Nanobody replacements against an Hpt domain-containing protein

The target is an Hpt domain-containing protein from Desulfobulbus sp.

Target sequence: MKGQTYRQTIRDHLASAYLLTEEKIDAVLPAFLDTLLAHMLRLEKNLADNDLEQLAKSGHVLKGALLNLGLHELADMAHAIEQCCATPATVPELPQQVSRLRTEIASFTRQAPRRTKQR

Starting nanobody, numbered sequentially like the target: DVQLVESGGGLVQAGGSLGLSCAASGTTSRILYMGWYRQAPGKQREMVATSTNNGNTRYADSAKGRFTISRDNAKNTVYLQMNSLKPEDTAVYYCNYIVPVRFFRLAEYWGQGTQVTVSS

Folding the sequences together gives this model.
């Protein structure tokens, strides 16, 4: 699953950047994931409000957050959103670009309990 | 900016008890990890007891049943109650805090250490 790969990438990054034990990574990781999700939700709110200036700013913040978690591919997606805000001809692409990023971030930040198939 | 204020430590006879505390001061309200470590002369620093923001606690085997970690989140303070002390518990005891800082980064702080000496 992509979500498991993203979580492992973050864990490897934190271990390398801070020389933390697995226990310390487990202690800090939930706070970072909660904060990342909050930034993602802010990005979506700015899109819904049609506030391109704030959308670009929140895209920039989210890009930095993703880089500091070692998630370079997702940071590229946030950067593309930022660039779309600056390029009027590409503004209609923003809903799809934001939705794609949301899907990737949701895969590792919010997980409902898995349910066994019942059919 | 977080500053650690340790109190406790001292000389106690074997079988005795001692309480340590470590308070974090500053503006942070989220200390993600609080722990007690100790280092005896010539040995590596070792974990004694840890407490995370979600309430999990862990103890080294040498501390289980004798030591109790607790925390007061309102005061950002961690405590270590040490009972049934043995000469082997003689060490410098350190508190260890991990806090989030801006831009999804972490800061790890260590106290200056407090000497615990257990005489036979």
């Amino acid at each position: 699953m992509k979500g498991q790969t993203y979580r492992q990438t973050i864990r490897d990054h934190l271990a390398s950047a801070y020389l933390l034990t697995e226990e310390k990574i487990d202690a800090v990781l939930p706070a970072f994931l909660d904060t990342l999700l909050a930034h993602m939700l802010r990005l979506e709110k700015n899109l819904a409000d049609n506030d391109l200036e704030q959308l670009a700013k929140s895209g920039h913040v989210l890009k930095g957050a993703l880089l500091n978690l070692g998630l370079h591919e997702l940071a590229d997606m946030a950067h593309a959103i930022e660039q779309c805000c600056a390029t009027p001809a590409t503004v209609p692409e923003l809903p799809q670009q934001v939705s794609r990023l949301r899907t990737e971030i949701a895969s590792f930040t919010r997980q409902a309990p898995r349910r066994t198939k019942q059919r | 900016d977080v500053q650690l204020v340790e109190s406790g430590g001292g000389l106690v006879q074997a079988g005795g008890s001692l309480g340590l505390s470590c308070a974090a001061s500053g503006t942070t309200s989220r200390i993600l990890y609080m722990g007690w470590y100790r280092q005896a002369p010539g040995k590596q620093r070792e974990m004694v007891a840890t407490s995370t923001n979600n309430g999990n606690t862990r103890y080294a085997d040498s501390a289980k049943g004798r030591f109790t970690i607790s925390r007061d989140n309102a005061k950002n303070t961690v405590y270590l109650q040490m009972n049934s002390l043995k000469p082997e518990d003689t060490a410098v005891y350190y508190c260890n805090y991990i806090v989030p800082v801006r831009f999804f980064r972490l800061a790890e702080y260590w106290g200056q250490g407090t000497q615990v000496t257990v005489s036979s």

All structures and outcomes here are computed, not measured.

The first candidate carries p.Arg30Tyr and p.Arg58Asn. Binder Arg30 grazes target Ala31, and binder Arg58 forms a salt bridge with target Glu23. With both replacements, the binder is predicted to grip far worse. No reliable pose emerges; losing the charge pair may contribute.

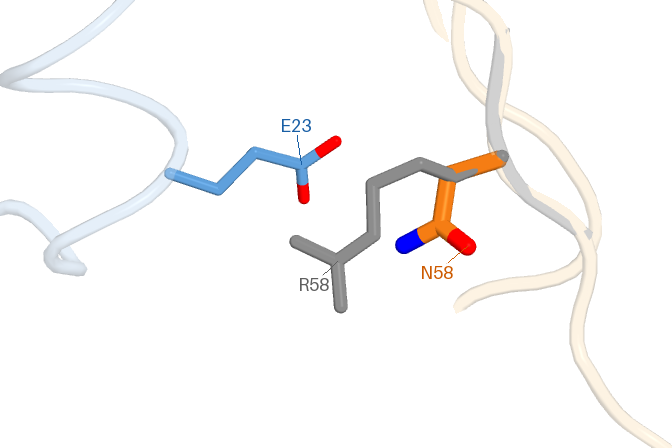
p.Arg58Asn on the earlier pose near target Glu23, with the old side chain gray, the new one orange and target residues blue. Only one of the repeated predictions is pictured each time, with dashes for its possible hydrogen bonds; the text counts only contacts that most of the models share.

Next come p.Leu32Glu and p.Thr50Lys. Binder Leu32 rests on target Val28 and Ala31, while binder Thr50 hydrogen-bonds to target Glu23. My guess from the modelling is that the pair greatly weakens binding. The binder has no dependable placement, perhaps because a carboxylate suits that nonpolar helix face poorly.

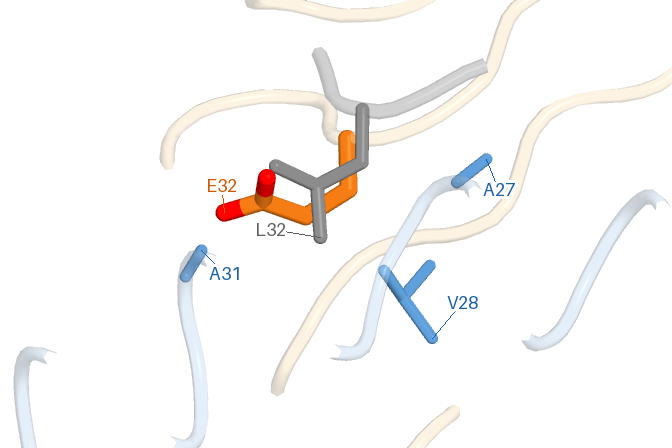
p.Leu32Glu with target Ala27, Val28 and Ala31.

The next candidate combines p.Tyr33Asp, p.Ile98Thr and p.Leu106Ser. Binder Tyr33 covers target Glu23, Lys24 and Ala27; binder Ile98 meets target Lys24 and Val28; binder Leu106 contacts target Tyr18, Val28 and Phe32. Introduced into the starting design, these produce a large predicted loss in binding. The pose is uncertain, and the smaller, polar side chains probably bury too little surface.

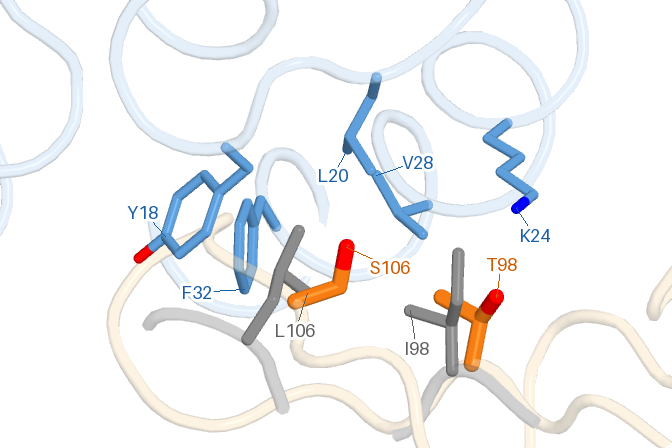
p.Leu106Ser and p.Ile98Thr on the earlier pose, near target Tyr18, Lys24, Val28 and Phe32.

In p.Arg105Thr with p.Glu108His, binder Arg105 only brushes target Tyr18, Phe32 and Asn68, whereas binder Glu108 forms a salt bridge with target Lys24. If these replacements were made, predicted binding would be compromised. Binder His108 touches target Leu20 and hydrogen-bonds to target Lys24, which may be a poor substitute for paired charges.

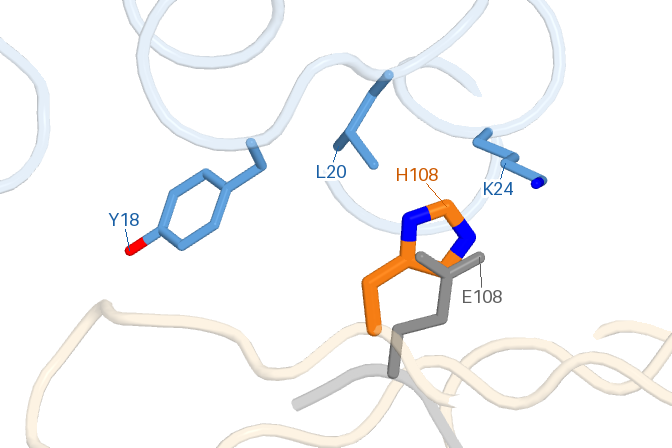
p.Glu108His with target Tyr18, Leu20 and Lys24.

Now p.Leu32Tyr, p.Tyr33Ser and p.Arg105Lys go in together. Binder Leu32 and Tyr33 lie along the target helix between Glu23 and Ala31, and binder Arg105 makes only glancing contacts. Once this variant is adopted, the binder is expected to bind far more loosely. No trustworthy pose results; added bulk beside a lost ring could spoil the fit of CDR1.

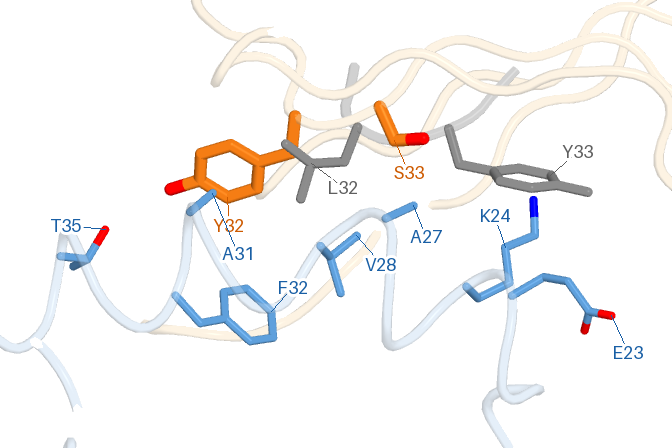
p.Leu32Tyr and p.Tyr33Ser with target Glu23, Lys24, Ala27, Val28 and Ala31.

The following pair is p.Tyr33Phe and p.Leu106Pro. Binder Tyr33 covers target Glu23, Lys24 and Ala27, and binder Leu106 adds a backbone hydrogen bond with target Tyr18 to its nonpolar contacts. Should the binder carry both, its predicted affinity will rise, and this becomes the running best. The pose shifts. Binder Phe33 keeps the same partners, while binder Pro106 gives up the hydrogen bond and nestles among target Leu14, Tyr18, Leu20 and Phe32. Binder Phe103 also gains target Val61 and Gly64. Proline may stiffen CDR3 in a shape suited to this surface.

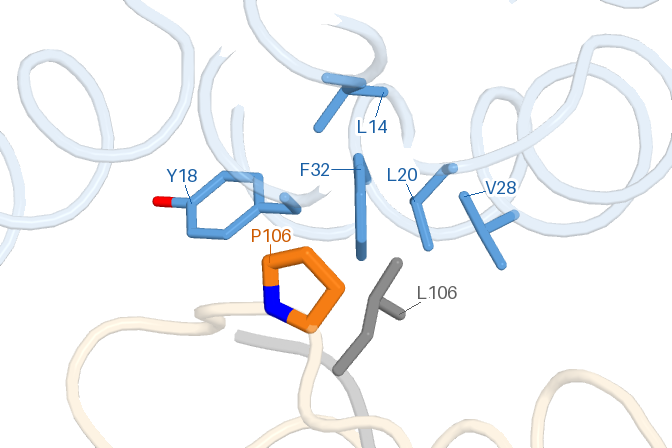
p.Leu106Pro with target Leu14, Tyr18, Leu20, Val28 and Phe32.

Then come p.Phe104Glu and p.Pro106Lys. Binder Phe104 lies against target Phe32 and Thr35, and binder Pro106 occupies the neighboring hydrophobic patch. With these replacements, the modelled grip is far worse. No convincing pose is found, plausibly because burying charges there means stripping away their water.

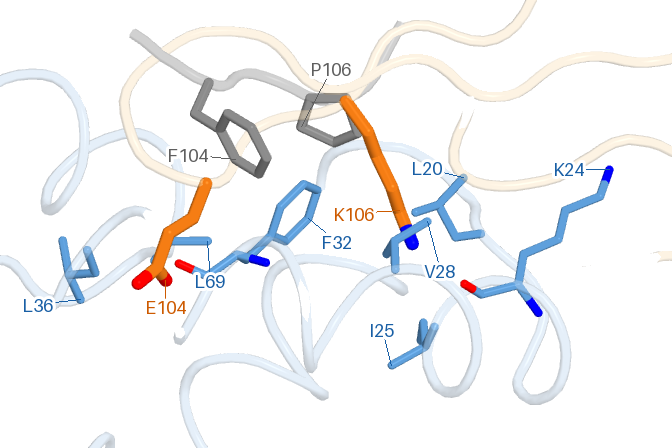
p.Pro106Lys and p.Phe104Glu on the earlier pose, near target Leu20, Val28, Phe32 and Leu36.

Another candidate joins p.Phe33Tyr, p.Arg58Lys and p.Arg102Asp. Binder Phe33 contacts target Glu23, Lys24 and Ala27; binder Arg58 now simply leans on target Glu23; binder Arg102 skims target Asn68. My guess is that these leave predicted binding about unchanged, so the running best stays. Binder Tyr33 keeps the ring's contacts and the other new side chains hardly reach the target, suggesting tolerance for the hydroxyl and for peripheral changes.

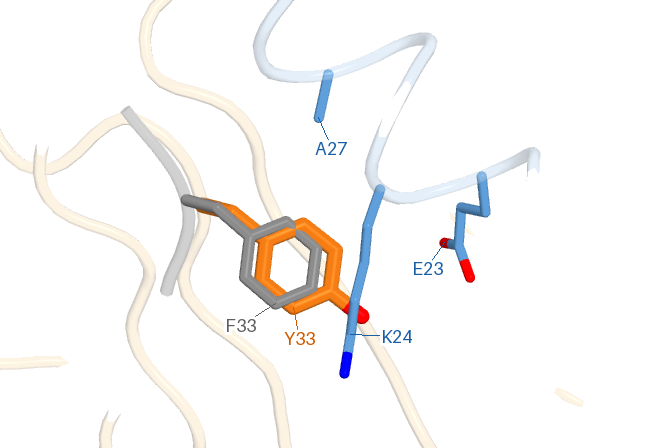
p.Phe33Tyr with target Glu23, Lys24 and Ala27.

Next are p.Thr52Val, p.Phe103Thr and p.Glu108Gly. Binder Thr52 touches target Ala27, and binder Glu108 pairs with target Lys24. Binder Phe103 lies over target His60, Val61 and Gly64, its backbone hydrogen-bonded to target Asn68. Introduced into the running best, the set produces a large computed loss in binding. Binder Val52 keeps its contact, but binder Thr103 moves to target Thr35 and the salt bridge disappears. CDR3 seems to lose two anchors at once.

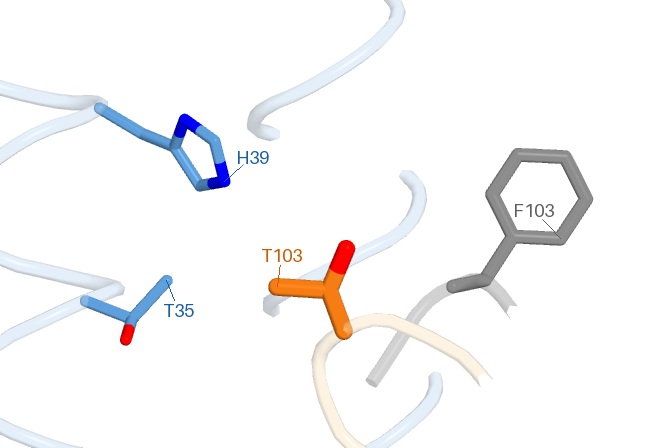
p.Phe103Thr near target Thr35 and His39, with the old binder laid onto the new pose.

For p.Pro100Met with p.Phe104Leu, binder Pro100 has no stable contact, and binder Phe104 touches target Phe32 and Thr35. If both were made, predicted binding would be improved, and they enter the running best. Binder Met100 reaches target Ala31, Phe32 and Thr35, while binder Leu104 adds target Leu36 and Ala65. Flexible nonpolar side chains probably fill this space between helices more completely, though their shares cannot be separated.

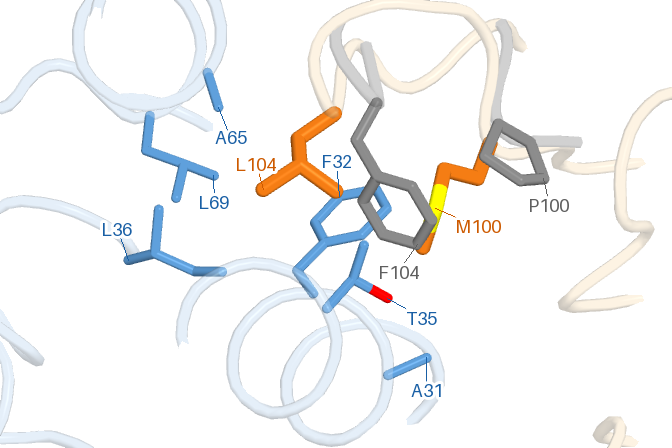
p.Phe104Leu and p.Pro100Met with target Ala31, Phe32, Thr35, Leu36 and Ala65.

The next candidate has p.Leu32Met and p.Phe103Thr. Binder Leu32 touches target Val28, Ala31 and Phe32, and binder Phe103 covers target His60, Val61 and Gly64. Once it is adopted, the binder is predicted to bind more loosely. Binder Met32 misses target Phe32, and binder Thr103 hydrogen-bonds to target Asn68 but leaves the ring's patch bare. The added polar bond apparently cannot repay the lost packing.

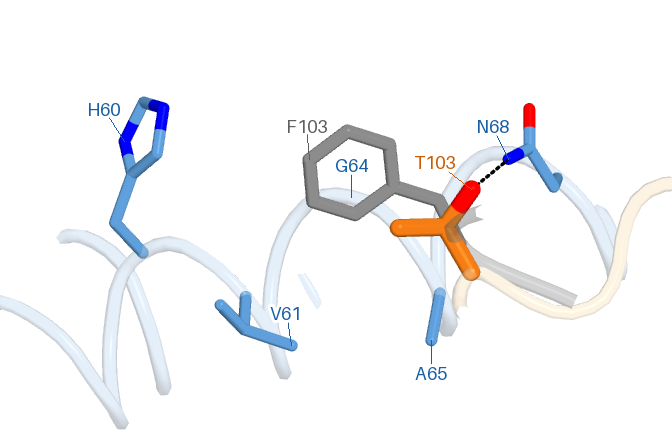
p.Phe103Thr with target His60, Val61, Gly64 and Asn68.

With p.Phe103Ala and p.Pro106Ala, the affected contacts are target His60, Val61 and Gly64 for the first, and target Leu14, Tyr18, Leu20 and Phe32 for the second. Should the binder carry them, its computed affinity will fall. Binder Ala103 retains only the backbone bond to target Asn68, and binder Ala106 loses both target leucines. Methyl groups look too small for these surfaces.

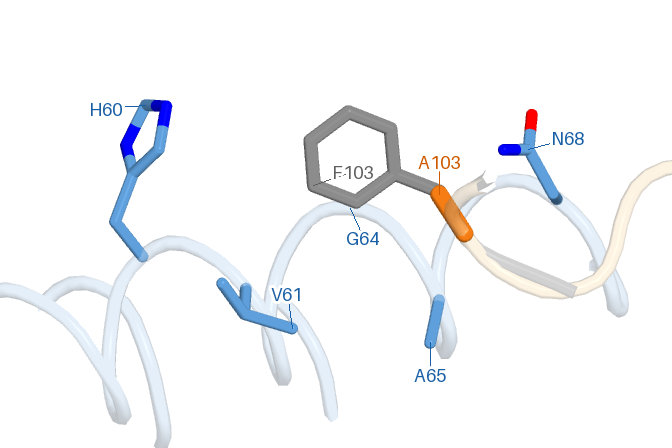
p.Phe103Ala with target His60, Val61, Gly64 and Asn68.

Now come p.Ile98Phe and p.Phe103Tyr. Binder Ile98 sits against target Lys24 and Val28, and binder Phe103 against target His60, Val61 and Gly64. With this pair, the binder is modelled to grip far worse. Binder Tyr103 preserves the ring's contacts, but binder Phe98 trades target Lys24 for Leu20 and Phe32, and binder Pro106 loses target Leu14. Crowding at binder position 98 is a plausible cause, although the new hydroxyl cannot be excluded.

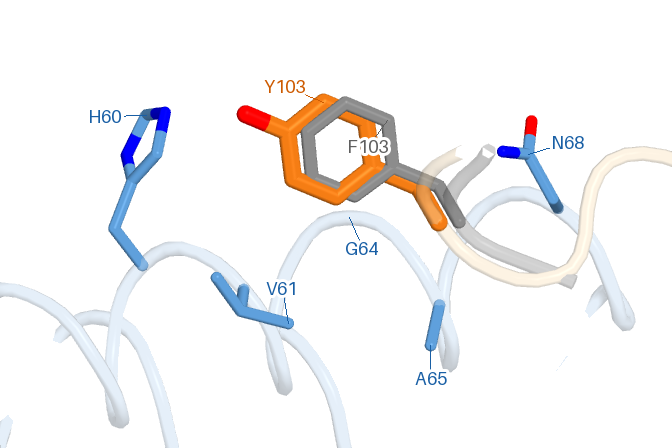
p.Phe103Tyr with target His60, Val61, Gly64 and Asn68.

Another set is p.Arg30Ser, p.Leu32Phe and p.Phe103Leu. Binder Arg30 grazes target Ala31 and Thr35, binder Leu32 touches target Val28, Ala31 and Phe32, and binder Phe103 spans target His60 to Gly64. My guess, on the prediction, is that these sharply weaken binding. Binder Phe32 loses target Val28, binder Leu103 loses target His60, and binder Met100 slips off target Ala31 and Thr35. The larger CDR1 side chain may disturb neighboring packing.

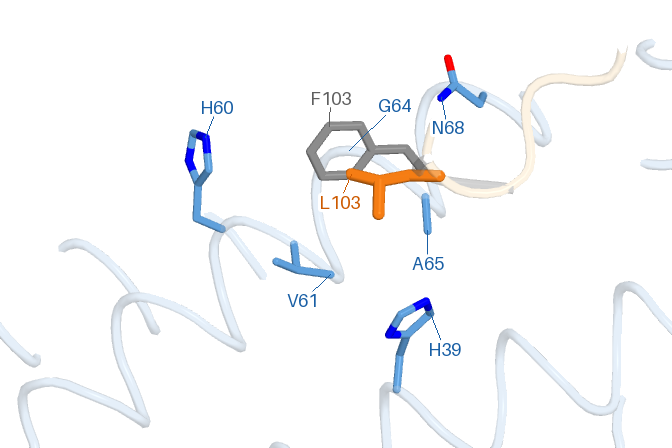
p.Phe103Leu with target His60, Val61, Gly64 and Asn68.

Then p.Ser29Gly, p.Thr52Val and p.Val99Leu are combined. Binder Ser29 and Val99 make no lasting target contact, and binder Thr52 touches target Ala27. Introduced into the running best, they produce a predicted gain in binding and are carried forward. Binder Val52 still meets target Ala27, possibly a better match for a nonpolar side chain. The contacts do not explain the gain, since none is added and binder Thr50 and Arg58 release target Glu23.

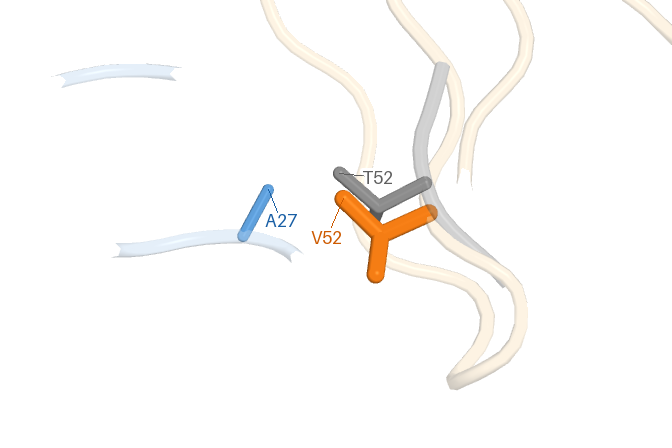
p.Thr52Val with target Ala27.

Next are p.Phe103Ile and p.Leu104Tyr. Binder Phe103 covers target His60, Val61 and Gly64, while binder Leu104 fits among target Phe32, Thr35, Leu36 and Ala65. If both were made, predicted binding would be severely compromised. Binder Ile103 loses target His60 and Val61, and binder Tyr104 exchanges target Leu36 for a hydrogen bond with target His39. Both shapes probably fit less snugly.

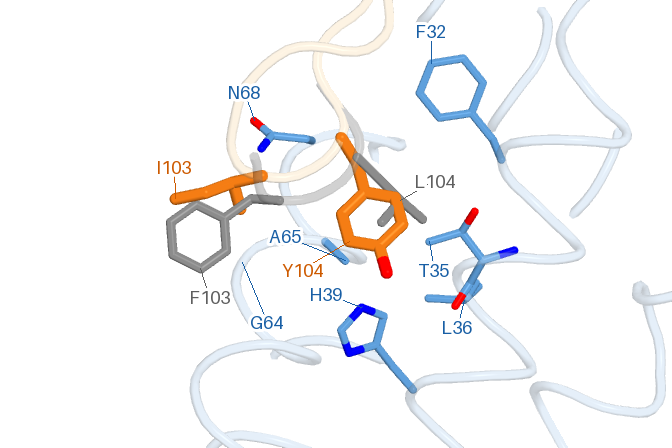
p.Leu104Tyr and p.Phe103Ile with target Phe32, Leu36, His39 and Gly64.

In p.Phe33Tyr with p.Met100Glu, binder Phe33 contacts target Lys24 and Ala27, and binder Met100 contacts target Phe32 and Thr35. Once this variant is adopted, the binder is expected to bind more loosely. Binder Tyr33 keeps its partners, but binder Glu100 loses target Thr35. Since tyrosine seemed tolerated earlier, the charge beside target Phe32 is the likelier cause.

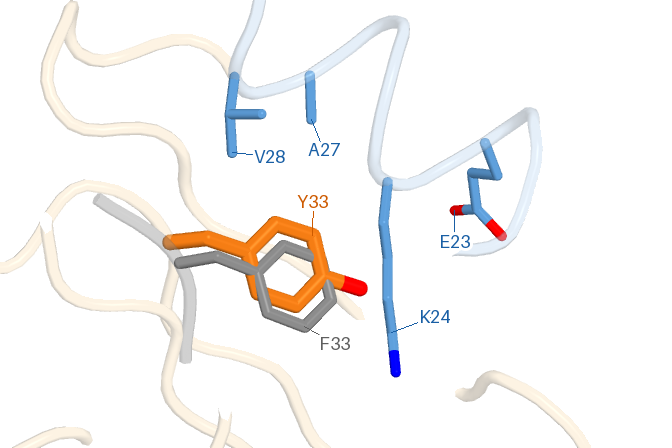
p.Phe33Tyr with target Glu23, Lys24, Ala27 and Val28.

A further candidate pairs p.Arg105Val with p.Pro106Val. Binder Arg105 now rests on target Tyr18 and Asn68, and binder Pro106 on target Leu14, Tyr18, Leu20 and Phe32. Should the binder carry these, its predicted affinity will fall. Binder Val105 loses target Tyr18, and binder Val106 loses target Leu14. Valine may lack both arginine's reach and proline's constraint on the loop.

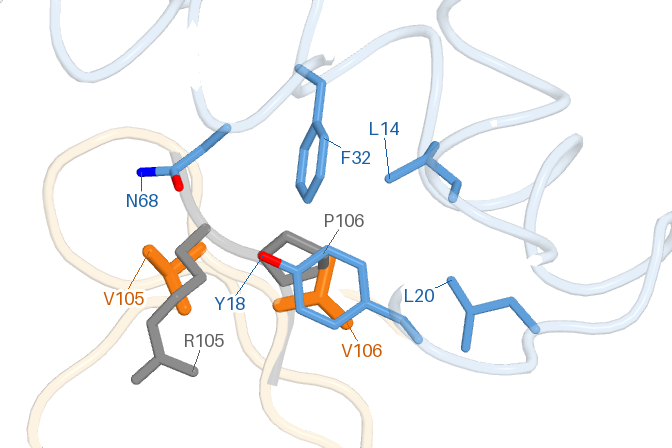
p.Pro106Val and p.Arg105Val with target Leu14, Tyr18, Leu20, Phe32 and Asn68.

The best design overall carries p.Ser29Gly, p.Tyr33Phe, p.Thr52Val, p.Val99Leu, p.Pro100Met, p.Phe104Leu and p.Leu106Pro. It is predicted to bind far better than the starting nanobody, with a confidently modelled interface.

Final sequence: DVQLVESGGGLVQAGGSLGLSCAASGTTGRILFMGWYRQAPGKQREMVATSVNNGNTRYADSAKGRFTISRDNAKNTVYLQMNSLKPEDTAVYYCNYILMVRFLRPAEYWGQGTQVTVSS

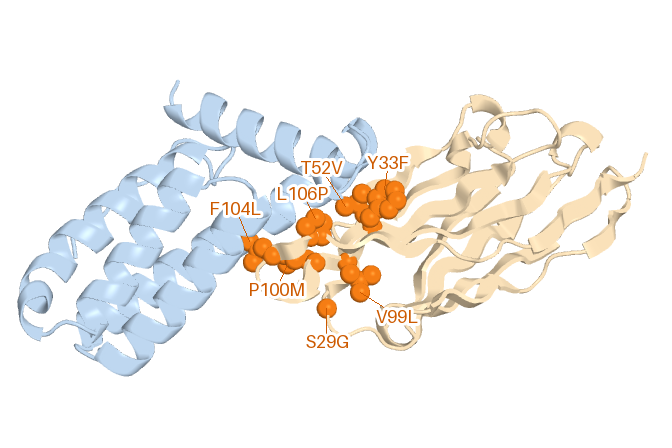
The final complex, with the target pale blue, the binder pale orange and the changed side chains as orange spheres.

The predictions favor closely fitted nonpolar side chains around target Phe32, chiefly from CDR3: methionine at binder position 100, leucine at 104 and proline at 106. They favor binder Phe103 over target His60, Val61 and Gly64, with its backbone bonded to target Asn68, and binder Arg105 reaching target Tyr18. Along target Lys24 to Ala31, they favor binder Leu32, Ile98, Val52 and an aromatic ring at 33, with binder Glu108 and Asn96 supplying polar partners for target Lys24.

They disfavor charges at binder positions 32, 100, 104 and 106, aromatic bulk at 32 and 98, small side chains at 33, 103 and 106, and giving up the salt bridge to target Lys24. Because every candidate combines replacements, each preference remains an inference.